The target is the ferric uptake regulation protein of Brucella abortus biovar 1: MNKPYTKPDYEQELRRAGVRITRPRRIILNILNETEDHPDALEIFRRAVEEDDSISLSTVYRTMKLLEERGAIHRHAFAGGPSRFEQASGAHHDHIIDMDSGDVVEFHSDKIEKLQEEIARSLGFEIVHHRLELYCKKLKS

The starting design is a 73-residue minibinder: QPRVDRVVLIAVTPIESPDEAYNVALREFERNFDAVDAILKASGVKDIDDDNLKGTIAVRGNRVVVRQEGTRQ

Predicted starting complex, target first:
Amino acid sequence: MNKPYTKPDYEQELRRAGVRITRPRRIILNILNETEDHPDALEIFRRAVEEDDSISLSTVYRTMKLLEERGAIHRHAFAGGPSRFEQASGAHHDHIIDMDSGDVVEFHSDKIEKLQEEIARSLGFEIVHHRLELYCKKLKS
Amino acid sequence: QPRVDRVVLIAVTPIESPDEAYNVALREFERNFDAVDAILKASGVKDIDDDNLKGTIAVRGNRVVVRQEGTRQ
């Protein structure tokens, strides 16, 4: 039986780390829990301010940094662009970055995973974590 | 460890065109935020929130000005 993918409980993760869950933080966490894209901090901020206009960009970054430090999200810095954030859920995804649009396409390949493990093991290492980002241009039709 | 009650970082970064102002501003904000956060954590602040960190971004002519202030409370 396959286990379904479940969204992380960001609020619970932060509470376990001893972090206060203020109303601004709860709003930010809910936005992250509901998003399926890879927003930058300004996009998260714009959505948050629609609910509470007292929320600052600093609060957004602090909340994202806390989650990243706990391994609950990943921060991606693209050339020339702002950082984008995604869930670090149990479902592992690698990324293609469309260099023209900035769009991010998620993918997974068991072949790539196995090859990475084989290479690391042959060199005397165990993979703890990896990132694979392919900077691409769309093929012309 | 020495106590830090307040830290202010200001970055003034030139831009070559208005089109790059957004990305430059956000990158400099992220950098200054991380620096202030690290200083406060090293000073013993465990739970940093809105009361601890204030940041502003402004575009003045051909420059992006990012000010990040951190306080212990």

The target site mixes basic residues (R20, R25, R62, K65, R75) with acidic ones (D40, E69) and the largely nonpolar surfaces of L42, L57, Y61 and P82. All structures and binding effects described here are computed rather than measured. Edits always refer to the binder.

## Variant 1

L26F adds an aromatic ring to the binder's first helix, and D34E lengthens an acid there. The starting design cannot be placed reliably on the target, so its contacts are unknown. With these edits, predicted binding holds steady. Placement stays uncertain, and neither edit is kept.

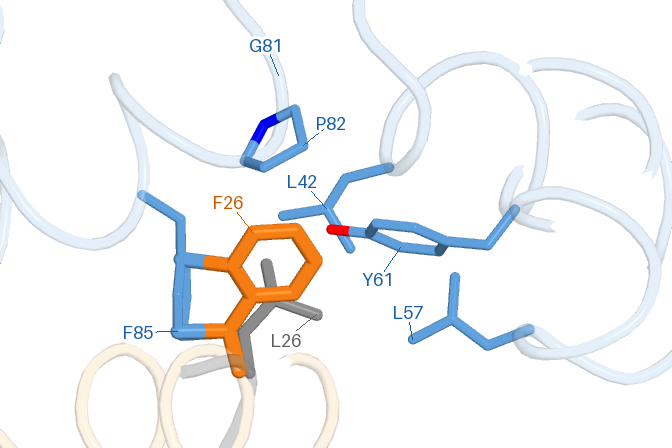
L26F near target L42, Y61 and P82, with the old binder overlaid on the new pose, the old side chain gray, the new one orange and target residues blue. Throughout, dashed lines are the polar contacts of just the one model drawn; the description keeps to bonds found in a majority of the models.

## Variant 2

D47E lengthens a loop acid, and K54Q removes a charge from the second strand. The predicted hold on the target is neither tighter nor looser, and the starting design stays.

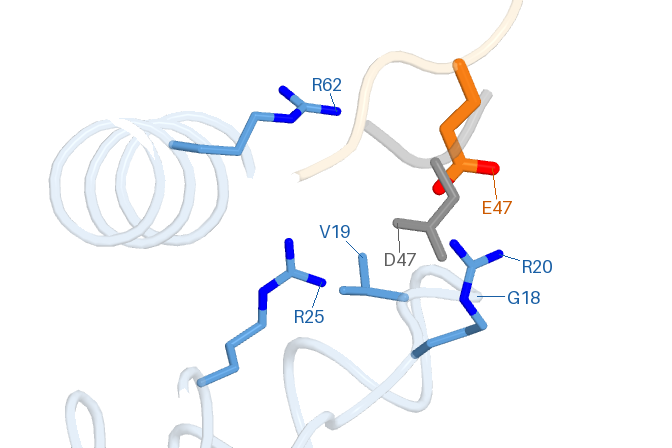
D47E near target R20, R25 and R62.

## Variant 3

E30M replaces a helix acid with flexible, nonpolar methionine. The edit is expected to leave the binder binding about as tightly. No clear binding mode emerges, and it is set aside.

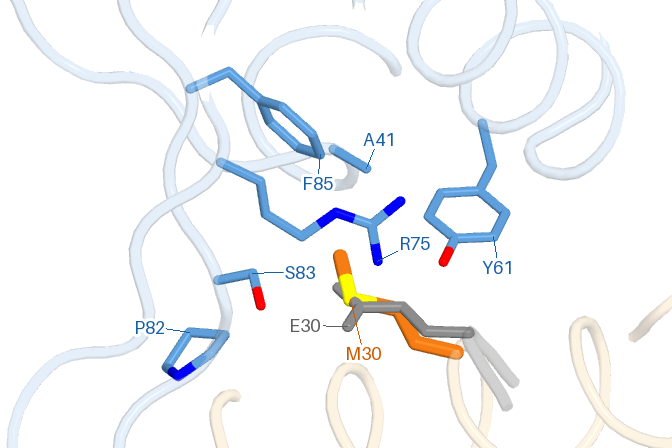
E30M near target Y61, P82 and S83.

## Variant 4

In the helix, E30D shortens an acid and F33Y adds a hydroxyl, while I48D puts a charge in the loop. With these edits, predicted binding weakens. There are no dependable contacts to explain why.

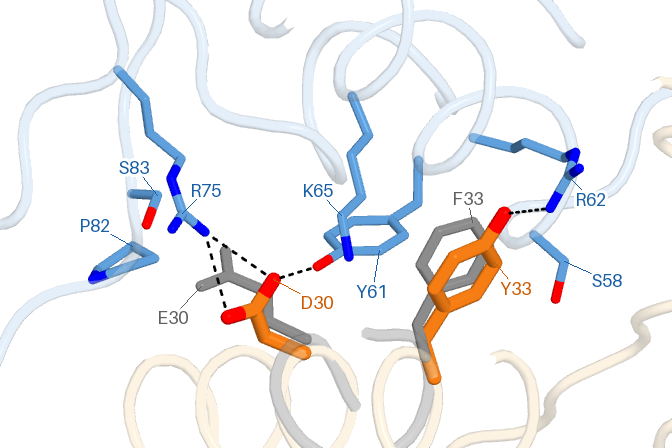
F33Y and E30D near target Y61, R62 and S83.

## Variant 5

Y22W and D47W bring bulky rings to the helix and loop, and E30I makes a helix position nonpolar. The predicted hold is looser than that of the starting design. With placement unresolved, the cause is unknown.

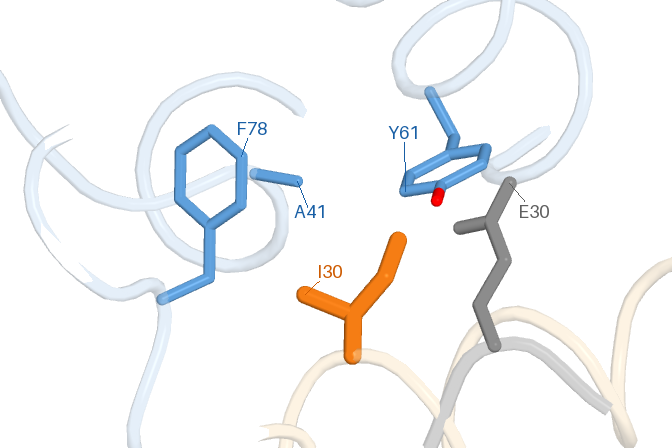
E30I near target A41, Y61 and F78, with the old binder overlaid.

## Variant 6

F29H and E30Q alter the helix, and D50H removes a loop acid. Together they are expected to leave the binder binding less tightly. Again no reliable contacts offer a reason, and the starting design remains the best design so far.

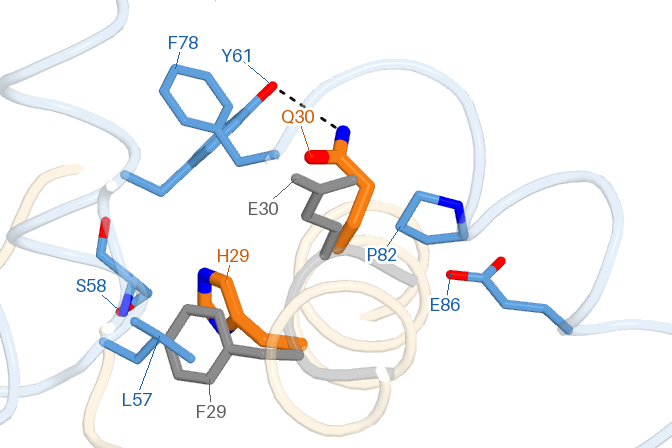
E30Q and F29H near target L57, Y61 and P82, with the old binder overlaid.

## Variant 7

I48E and D49W swap the order of nonpolar and acidic residues in the loop, while Q68S shortens a side chain in the third strand. With these edits, predicted binding improves, and all three are carried forward.

The binder now has a defined position. E48 and W49 only graze target R62, and S68 makes no lasting target contact, so their contacts do not reveal which edit helps.

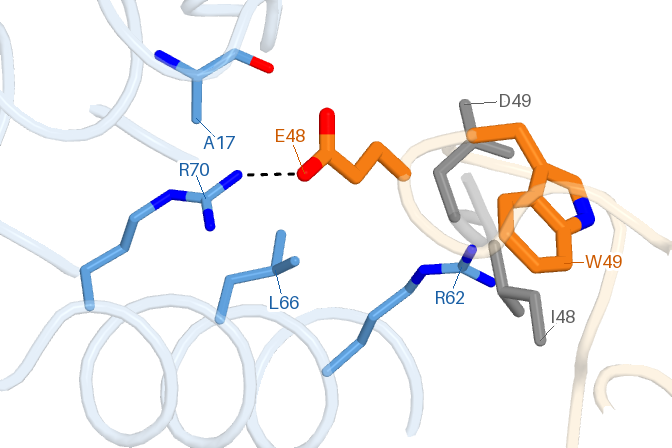
D49W and I48E near target R62, L66 and R70, with the old binder overlaid.

## Variant 8

F33Y adds a hydroxyl to a helix ring that rests against target S58 and Y61. The predicted hold is neither tighter nor looser than that of variant 7. Tyrosine keeps the same partners, suggesting that its hydroxyl adds little here. Although new contacts appear elsewhere, including a salt bridge from binder D34 to target R75, F33 stays.

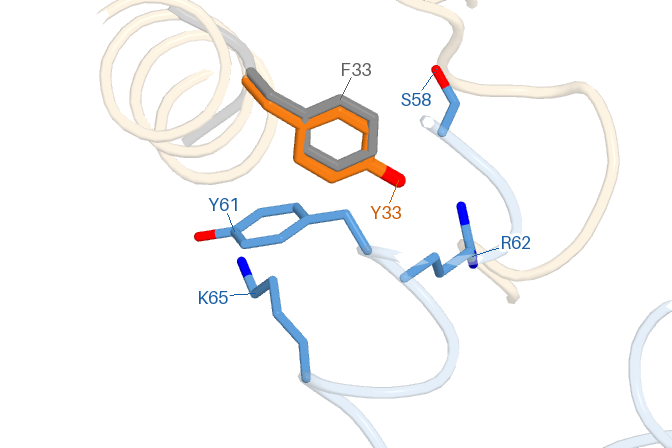
F33Y near target S58, Y61, R62 and K65.

## Variant 9

E30D shortens a glutamate that lies against target Y61, P82 and S83 and hydrogen-bonds to both the backbone and side chain of S83. W49D and K54D replace residues that brush target R62 and S58, respectively. These edits are expected to leave the binder binding less tightly.

The defined pose is lost, and the edits are dropped. Aspartate may be too short to reach target S83, though the other edits could contribute.

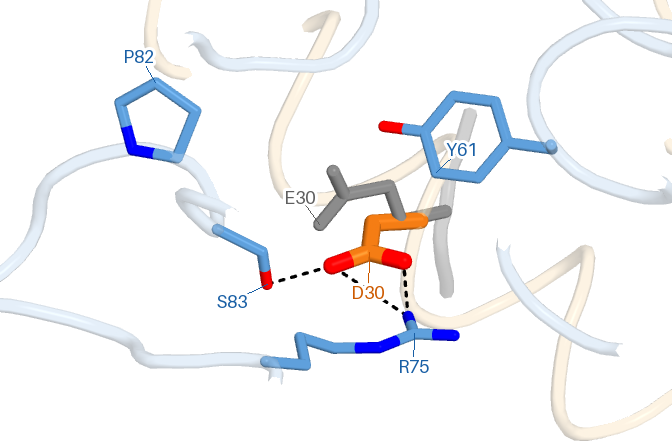
E30D near target Y61, P82 and S83.

## Variant 10

E30M removes the carboxylate that bonds to target S83. E48Y and D50L remove loop acids in slight contact with target R62 and, for D50, also R20 and R25. With these edits, predicted binding weakens greatly.

The binder again lacks a reliable placement, and variant 7 stands. Stripping acids from a surface facing arginines and hydrogen-bond donors is a plausible cause, but no single edit can be blamed.

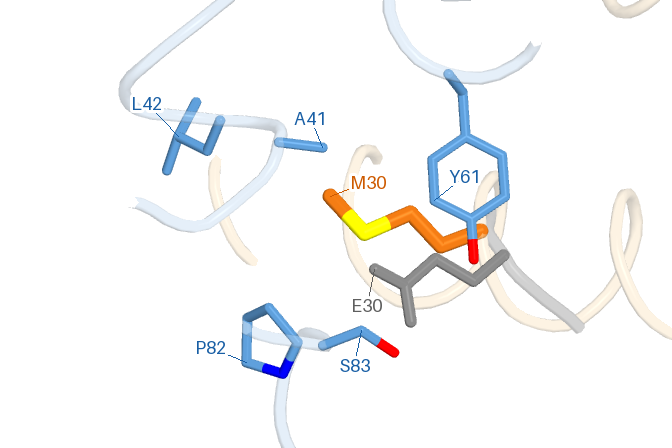
E30M near target Y61, P82 and S83.

## Variant 11

Y22R replaces a helix tyrosine that hydrogen-bonds to target D40 and leans on D40 and L42. D19A and V65I alter residues with no persistent target contact. The predicted hold is tighter, making this the best design so far.

R22 forms a salt bridge with target D40 while still resting on L42, as suits a long side chain with a charged tip. Binder A19 and I65 remain out of contact. The salt bridge is the likeliest explanation, although Y22R is not tested alone.

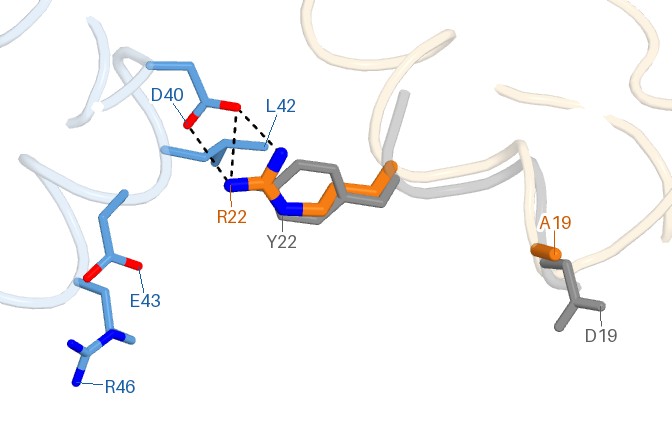
Y22R and D19A near target D40, L42 and E43.

## Variant 12

N23R replaces a helix residue nestled against target P82, while W49D and K54D put acids at positions that skim target R62 and S58. These edits are expected to leave the binder binding slightly less tightly, and they are not kept.

The acids make only the same faint contacts. R23 scarcely reaches target P82, and binder R27 loses its hydrogen bond and packing with target G80. A poorer fit along this target loop may outweigh a new salt bridge from binder K41 to target E69.

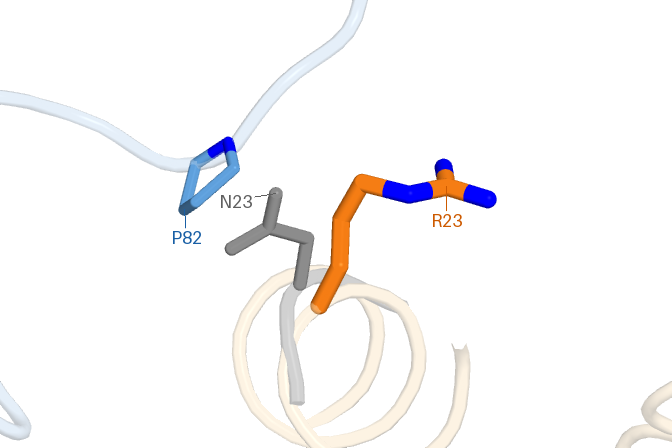
N23R near target P82.

## Variant 13

E48I and W49D restore the starting loop, replacing residues that now just graze target R20 and R62, respectively. With these edits, predicted binding improves, and both are retained.

I48 lightly touches target R62, and the backbone of D49 hydrogen-bonds to it. Elsewhere, binder K41 pairs with target E69 and binder I57 meets target L57. The original loop may seat better, which hints that Q68S mattered in variant 7, perhaps through the binder's own fold.

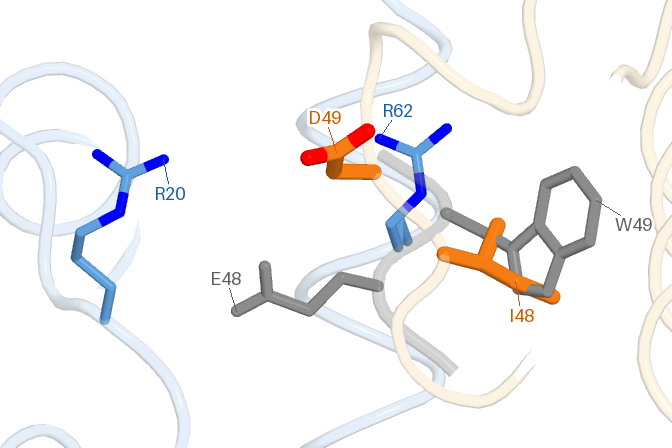
E48I and W49D near target R20 and R62.

## Variant 14

L53F enlarges a second-strand residue whose backbone hydrogen-bonds to target R62. The predicted hold is looser, so leucine stays.

F53 rests against target S58, but that hydrogen bond disappears. So do the links from binder G55, I57 and K41 to target S58, L57 and E69, respectively. The ring probably displaces the strand, at a cost that new contacts elsewhere do not repay.

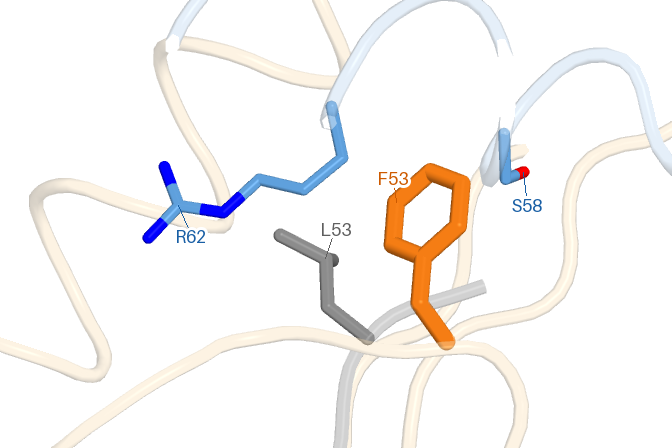
L53F near target S58 and R62.

## Variant 15

F33Y is now made in variant 13, where the phenylalanine lies against target S58, Y61, R62 and K65. The edit is expected to leave the binder binding more tightly, and it is kept.

Y33 gives up target S58 but hydrogen-bonds to R62, while binder D34 and D49 gain salt bridges to target R75 and R25. The same edit makes no such hydrogen bond in variant 8, so the intervening edits may have positioned the ring to use its hydroxyl.

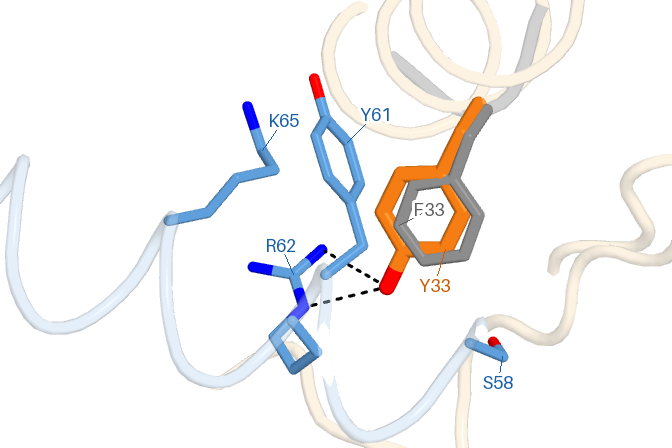
F33Y near target S58, Y61, R62 and K65.

## Variant 16

N23K alters the contact with target P82, and Y33W replaces the tyrosine bonded to target R62. D50W removes an acid that forms a salt bridge with target R25 and a hydrogen bond with T59. With these edits, predicted binding weakens sharply, and all are discarded.

No dependable pose remains. Lost polar bonds and the bulk of the tryptophans are likely causes, though the edits cannot be separated.

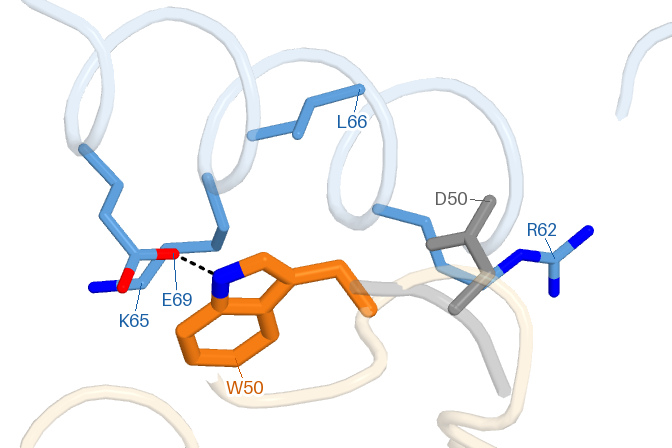
D50W near target R62, K65 and L66, with the old binder overlaid.

## Variant 17

D37E lengthens a helix acid that forms salt bridges with target R62 and K65. A25G and S68Q change residues without stable target contacts. The predicted hold is far looser.

E37 keeps its salt bridges, G25 stays out of contact and Q68 brushes target S58. However, binder Y33 loses its hydrogen bond to target R62, and binder D34 its bridge to target R75. Glycine may destabilize the helix, or either longer side chain may shift the fit.

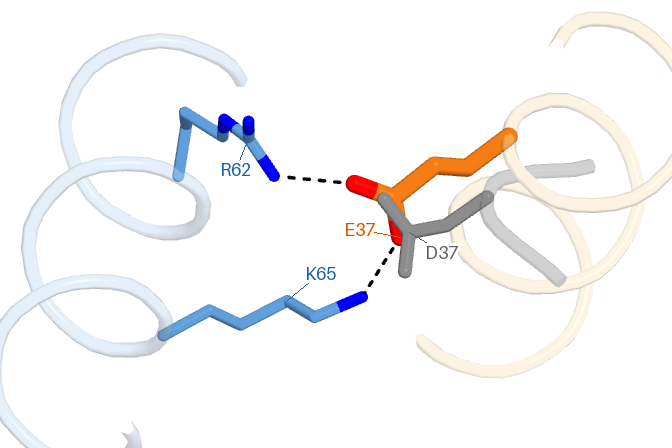
D37E near target R62 and K65.

## The resulting design

The best design overall is variant 15, which carries D19A, Y22R, F33Y, V65I and Q68S. It has a confidently modelled interface and is predicted to bind far better than the starting design.

Its sequence is: QPRVDRVVLIAVTPIESPAEARNVALREFERNYDAVDAILKASGVKDIDDDNLKGTIAVRGNRVIVRSEGTRQ

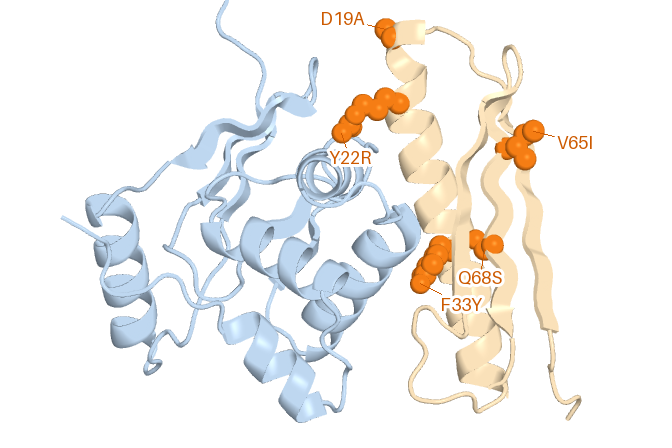
The final complex, with the target pale blue, the binder pale orange and side chains that differ from the start as orange spheres.

The predictions favor a binder whose first helix carries most of the interface. Arginine at 22 pairs with target D40, nonpolar L26 and F29 cover target L42, P82, L57 and Y61, and N23 and R27 fit against the target's G80–P82 loop. Glutamate at 30 reaches target S83, and tyrosine at 33 helps when it can bond to target R62. Acids at 34 and 37 meet target R62, K65 and R75, while lysine at 41 meets target E69.

Beyond the helix, the predictions favor acids at 49 to 51 facing target R20 and R25, and a second strand lying close to target L57 and S58. They disfavor phenylalanine at 53. On the less certain evidence of combined edits, they also favor keeping serine at 68 and avoiding replacement of E30 or D50, long basic residues at 23, glycine at 25, tryptophan at 33 and a longer acid at 37.